# Swapping side chains on a nanobody against a tail assembly chaperone

A tryptophan sits among leucines, glutamines and basic residues on a largely helical patch of our target, a tail assembly chaperone from Burkholderiaceae (possibly just one domain of it). What should a nanobody place against such a surface?

Target sequence: MNSTVTIGGRTLPVPPASLKSIKRWLKAQQEYLDGSAEYLGELSEFIGATLTRERGGTPDLDRDWLDDVLDVTTIPVVLRAINTAGRIESGEGDQAQSTSTGTSSTPT

Starting nanobody: QVQLQESGGGLVQPGGSLRLSCAASGTTDSLNYMGWYRQAPGKERELVASIDLDGELKYAESVEGRFTISRDNVKNTLYLQMNSLKPEDTAMYYCRDFMLASWGQGTQVTVSS

Structure prediction before any mutation:
Amino acid sequence: MNSTVTIGGRTLPVPPASLKSIKRWLKAQQEYLDGSAEYLGELSEFIGATLTRERGGTPDLDRDWLDDVLDVTTIPVVLRAINTAGRIESGEGDQAQSTSTGTSSTPT
Amino acid sequence: QVQLQESGGGLVQPGGSLRLSCAASGTTDSLNYMGWYRQAPGKERELVASIDLDGELKYAESVEGRFTISRDNVKNTLYLQMNSLKPEDTAMYYCRDFMLASWGQGTQVTVSS
Repeated sequence: MNSTVTIGGRTLPVPPASLKSIKRWLKAQQEYLDGSAEYLGELSEFIGATLTRERGGTPDLDRDWLDDVLDVTTIPVVLRAINTAGRIESGEGDQAQSTSTGTSSTPT
Repeated sequence: QVQLQESGGGLVQPGGSLRLSCAASGTTDSLNYMGWYRQAPGKERELVASIDLDGELKYAESVEGRFTISRDNVKNTLYLQMNSLKPEDTAMYYCRDFMLASWGQGTQVTVSS
């Protein structure tokens, strides 16, 4: 069962973020002011590294296009999708009933 | 959806204590990388305390020794125990989920005689 996100007219698979990317993103938020150029660069890198992962992502995704379509409206949607891909939901989480249909809990 | 809701702020005299709570609604047992920020009028938001992936606690120098961050995984709630409060701790306090880069609504802490 796969998390996806639709941005810029495309629907992309969203894999879990790697531990390396998570640690880097957490550190950046403590090091840089929210909204600074450095913060935004690290945010773009976190999203880009995650969406281009070989397993579950789109390794040939155009990063310049991605930066063009990320904005104040799409970033929260993408971050939510990344977080959802990494969650383990107890009891509903879901196990996929089949390999192509995970339940991912229906978010409410 | 996961939402963050802070509570526990209020008016206290210098030297007093408050305990802030941040409840994360929406059931989850995923990793929660969370922290507390504060913003005084006319100033930038600043990090006050955080819990990292390895469970290490970090504090701003101005609050170290006086504030304690903790988490109750059963209640899915983040806490900030604030002791020995000073007027300069007066601010709106926000809970932040670092993975989502999201904020709660804030709870006001006012330390005044």

Nobody has measured binding here: every structure and effect comes from a computer prediction. Residues are numbered sequentially along each chain, not by an antibody scheme. Each design makes swaps in the running best, initially the starting nanobody, and is compared with it.

## 1. T27S/S50A

The backbone of Thr27, in CDR1, hydrogen-bonds to the target's Arg87, and Ser50, in CDR2, to the target's Gln30. What happens if both shrink?

Result: The pair is predicted to diminish binding sharply, and no reliable pose emerges. Alanine lacks serine's hydroxyl, which may matter, but neither swap can be blamed individually.

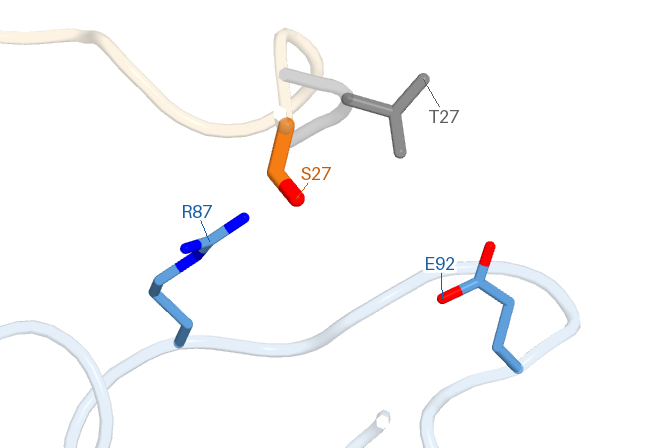
T27S laid onto the earlier pose near target Arg87 and Glu92, with the old side chain gray, the new one orange and target residues blue. Each close-up shows one of several predicted models, with close polar atoms joined by dashes; the text goes by what most predictions agree on, which may be fewer bonds.

## 2. M99L/A101T

In CDR3, Met99 rests against the target's Ile22, while Ala101 only grazes target Trp25, Gln29, Tyr39 and Leu79. How do branched side chains fare here?

Result: This design comes out far behind in the prediction, without a dependable pose. Either a less flexible leucine or a bulkier threonine might fit poorly.

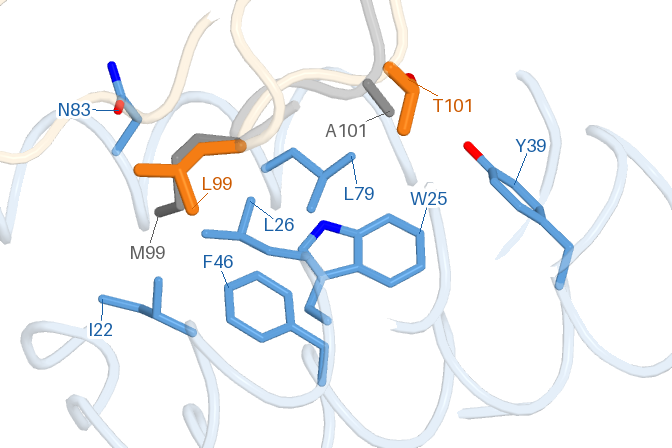
M99L/A101T among target residues including Ile22, Trp25, Tyr39 and Leu79.

## 3. L53V

Leu53, in CDR2, lies against the target's Leu19 and Lys23. What does removing one carbon do?

Result: The swap is predicted to boost binding and joins the running best. Val53 touches target Ile22, Lys23 and Leu26, and the nanobody's Met99 gains contact with target Asn83. A compact hydrophobic group probably settles more easily against this helix.

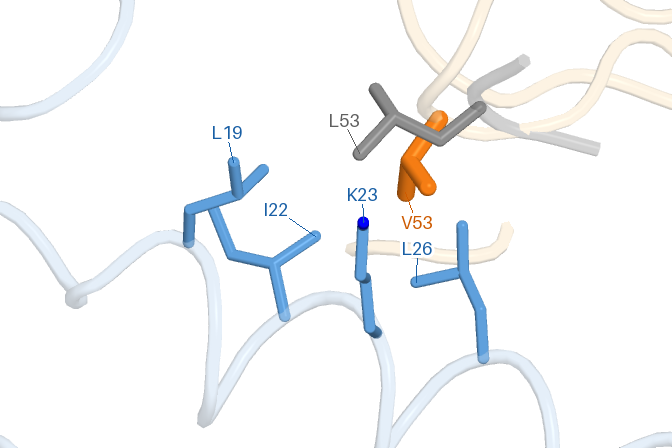
L53V beside target Leu19, Ile22, Lys23 and Leu26.

## 4. Y33V

Tyr33, in CDR1, covers the target's Ile22 and Leu26. Can valine do the same job?

Result: The prediction is of a strongly destabilized complex, with no trustworthy pose. Valine is hydrophobic, but presumably too short to cover what the ring did.

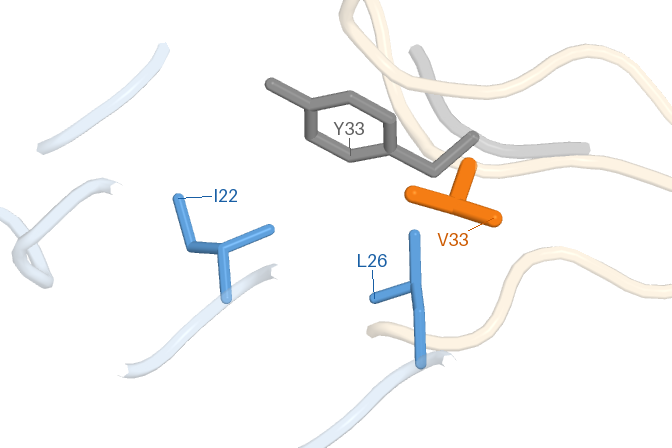
Y33V laid onto the earlier pose by target Ile22 and Leu26.

## 5. S30V

Ser30, in CDR1, just brushes the target's Arg87. What if it becomes larger and nonpolar?

Result: The swap is predicted to be deleterious. Val30 does pack against Arg87, so the contacts do not explain the loss. Touching more of the target is no guarantee of improvement.

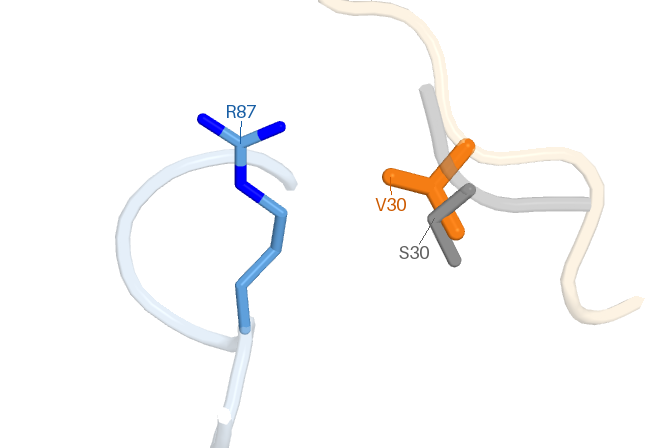
S30V next to target Arg87.

## 6. L100Y

Leu100, in CDR3, nestles against the target's Arg80 and Asn83. How does an aromatic ring compare?

Result: Tyrosine is predicted to diminish binding greatly, leaving no convincing pose. The long, flat ring may not fit a spot that suits leucine's shape.

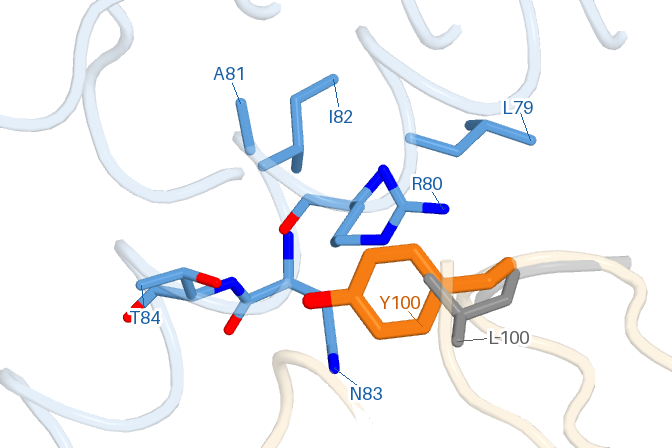
L100Y laid onto the earlier pose along target Leu79 to Thr84.

## 7. V53N

Val53 contacts the target's Ile22, Lys23 and Leu26. What about a polar residue of similar size?

Result: Asparagine comes out far behind in the prediction, and the pose becomes uncertain. Leucine and valine both offer hydrocarbon to this greasy patch, whereas an amide would probably give up water without finding partners.

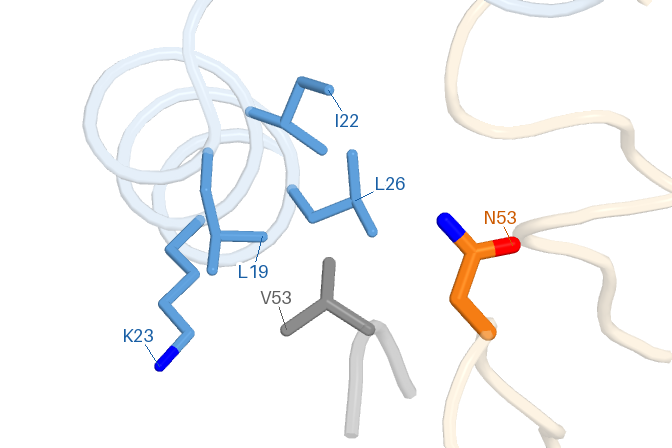
V53N laid onto the earlier pose among target Leu19, Ile22, Lys23 and Leu26.

## 8. F98Y

Phe98, in CDR3, leans on the target's Leu26 and Gln29, and its backbone hydrogen-bonds to target Trp25 and Gln29. What does a hydroxyl change?

Result: The swap is predicted to stabilize the complex and is carried forward. Tyr98 keeps those contacts and also packs against and hydrogen-bonds to target Gln30. The likely advantage is a new polar link with the ring left in place.

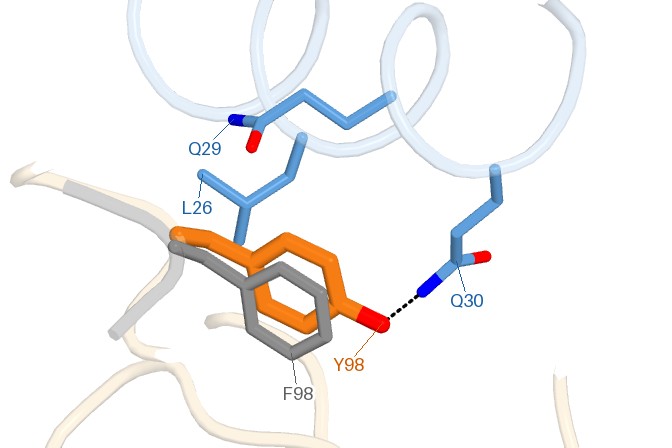
F98Y against target Leu26, Gln29 and Gln30.

## 9. S50A/Y98F

Ser50 and Tyr98 both hydrogen-bond to the target's Gln30. What happens without their hydroxyls?

Result: This design comes out behind in the prediction. Ala50 scarcely reaches Gln30, and Phe98 loses it while keeping its other contacts. Undoing F98Y could account for the decline, so the share owed to S50A is unclear.

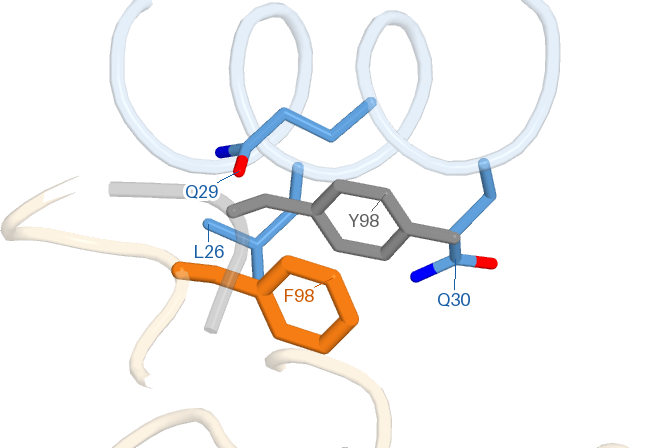
Y98F beside target Leu26, Gln29 and Gln30.

## 10. T27I

In the running best, Thr27 has no consistent contact with the target. What would isoleucine do there?

Result: The swap is predicted to be neutral and is not kept. Ile27 packs against target Arg87, but the nanobody's Gln1 loses a hydrogen bond to target Arg80, while Val53 and Met99 lose touch with target Leu19 and Phe46, respectively. Gain and losses may cancel.

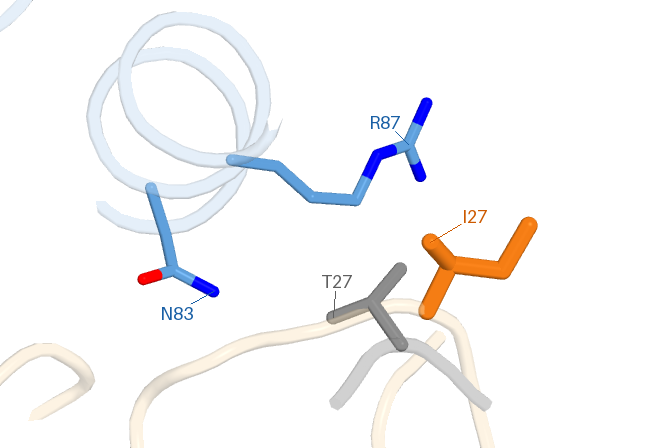
T27I near target Asn83 and Arg87.

## 11. R96T

Arg96, in CDR3, hydrogen-bonds to the target's Gln29 and Tyr39 and forms a salt bridge with target Asp34. Can threonine stand in?

Result: The swap is predicted to be highly deleterious, with no credible pose. Threonine is polar, but probably too short to reach any of these partners.

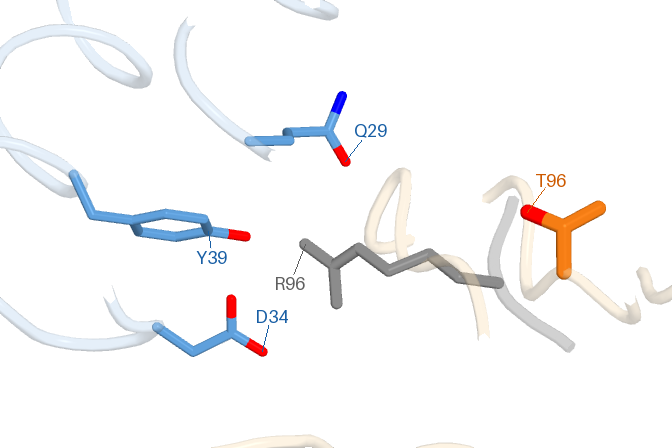
R96T with target Gln29, Asp34 and Tyr39.

## 12. Y98N

Tyr98 spans the target's Leu26, Gln29 and Gln30, with backbone hydrogen bonds to target Trp25 and Gln29. How does a small amide compare?

Result: Asparagine is predicted to destabilize the complex severely. The backbone bonds and Gln29 packing survive, but the Leu26 and Gln30 contacts vanish and the pose moves. Backbone bonding apparently cannot make up for the ring.

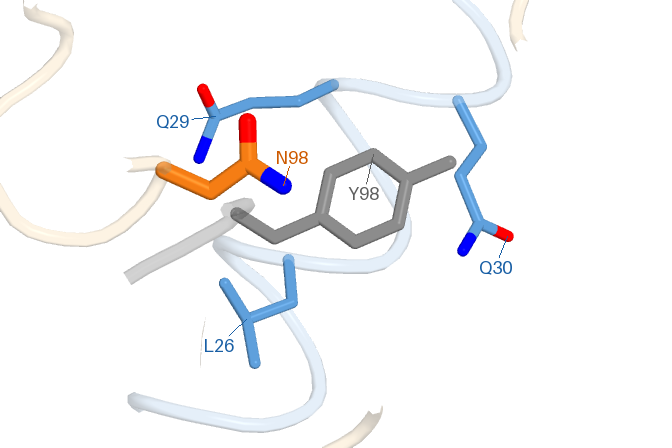
Y98N near target Leu26, Gln29 and Gln30.

## 13. L100V

Leu100 sits against the target's Leu79, Arg80 and Asn83. What does shortening this leucine do?

Result: Valine comes out far behind in the prediction and yields no reliable pose. With both larger and smaller replacements faring badly, this spot seems to select for leucine's reach and shape.

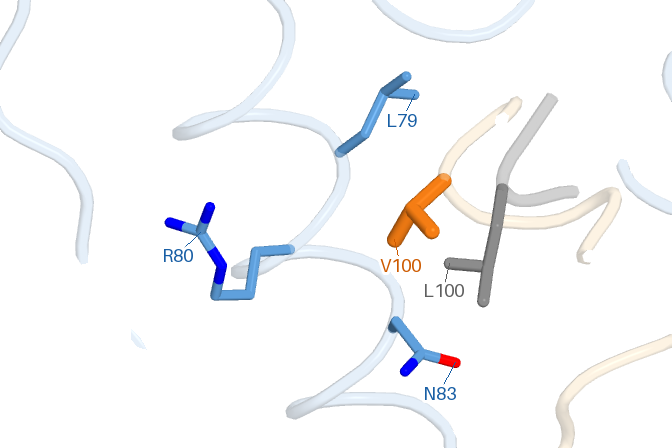
L100V by target Leu79, Arg80 and Asn83.

## 14. N32E/R96H

Asn32, in CDR1, makes no lasting contact, while Arg96 engages the target's Gln29, Asp34 and Tyr39. What do glutamate and histidine bring together?

Result: The pair is predicted to be beneficial, and both swaps enter the running best. The pose shifts, Glu32 makes no lasting contact either, and His96 keeps only the hydrogen bond to Gln29. The nanobody's Gln1 also loses its bond to target Arg80. These contacts do not explain the gain, and neither swap can take sole credit. The salt bridge appears dispensable in this combination.

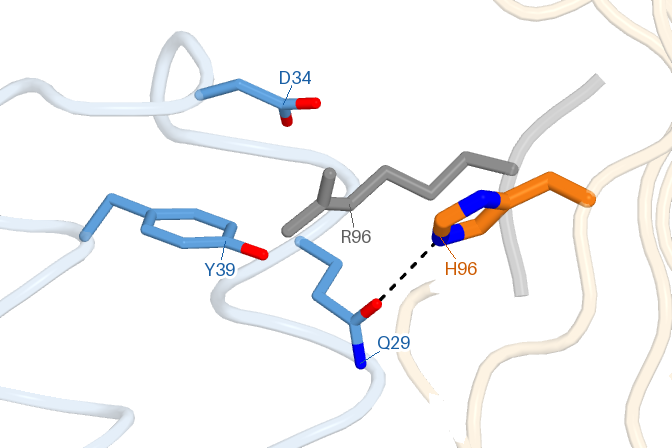
R96H with target Gln29, Asp34 and Tyr39.

## 15. T28D

Thr28, in CDR1, skims the target's Asn83 and Arg87. How does a negative charge fare near that arginine?

Result: Predicted binding is essentially unchanged, so the running best stands. The pose shifts and the nanobody's Asp29 comes to rest against Arg87, but Asp28 only grazes it. Opposite charges perhaps offer little without a well-formed salt bridge.

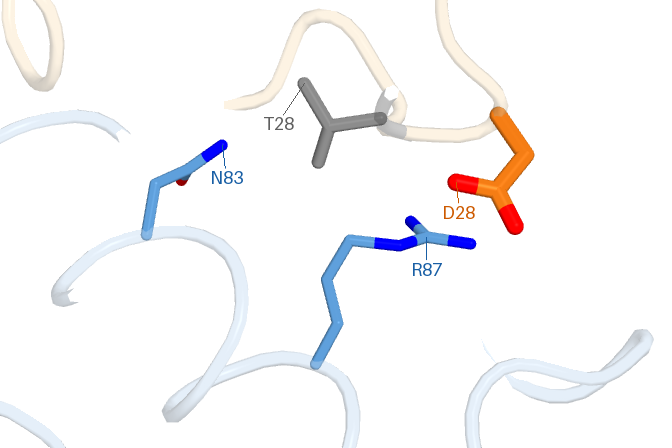
T28D near target Asn83 and Arg87.

## 16. Y98N

Tyr98 still contacts the target's Trp25, Leu26, Gln29 and Gln30. How does asparagine fare now that the nanobody carries N32E/R96H?

Result: Again the swap is predicted to diminish binding greatly, this time with no dependable pose. The ring seems to matter in both backgrounds.

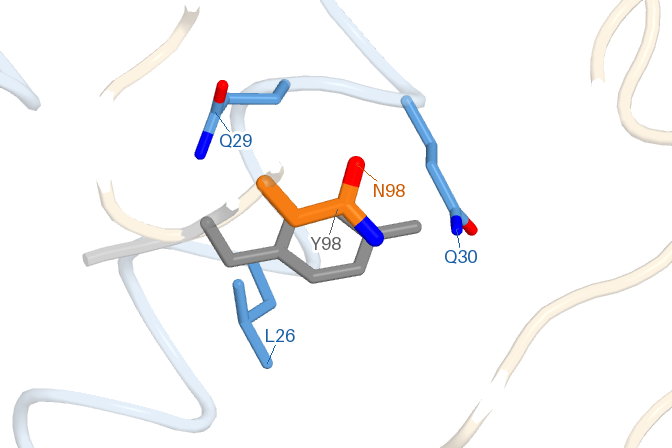
Y98N beside target Leu26, Gln29 and Gln30.

## What does this target want?

The overall best is design 14, carrying N32E/L53V/R96H/F98Y. It comes out far ahead of the start in the prediction, though its modelled interface is only moderately certain.

Final nanobody: QVQLQESGGGLVQPGGSLRLSCAASGTTDSLEYMGWYRQAPGKERELVASIDVDGELKYAESVEGRFTISRDNVKNTLYLQMNSLKPEDTAMYYCHDYMLASWGQGTQVTVSS

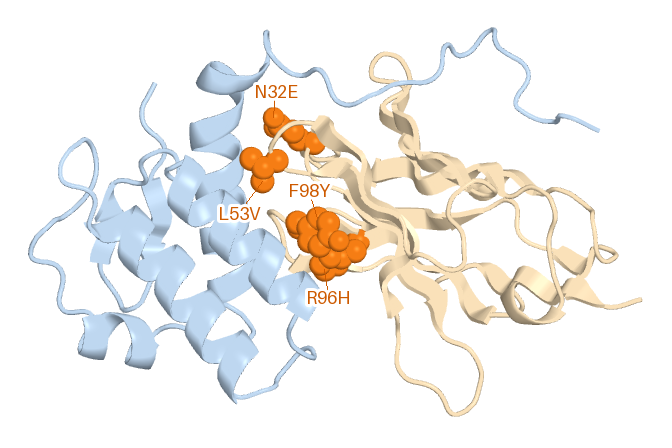
The final complex, with the target pale blue, the nanobody pale orange and side chains that differ from the start as orange spheres.

The predictions favor hydrophobic cover for the target's Leu19, Ile22 and Leu26, supplied by the nanobody's compact Val53, aromatic Tyr33 and Met99. They favor tyrosine at nanobody position 98, with its ring on target Leu26 and its hydroxyl able to reach target Gln30, and leucine at 100 against target Leu79, Arg80 and Asn83.

Position 96 seems to need a polar side chain that reaches target Gln29, as arginine and histidine do. The final model also links the nanobody's Ser50 to target Gln30, Asp54 to target Lys23 and Trp103 to target Asp34, though none is tested alone.

Extra CDR1 contact with target Arg87 brings no predicted gain. The predictions argue against valine at nanobody positions 30, 33 or 100, tyrosine at 100, threonine at 96, asparagine at 53 or 98, and the pairs T27S/S50A and M99L/A101T.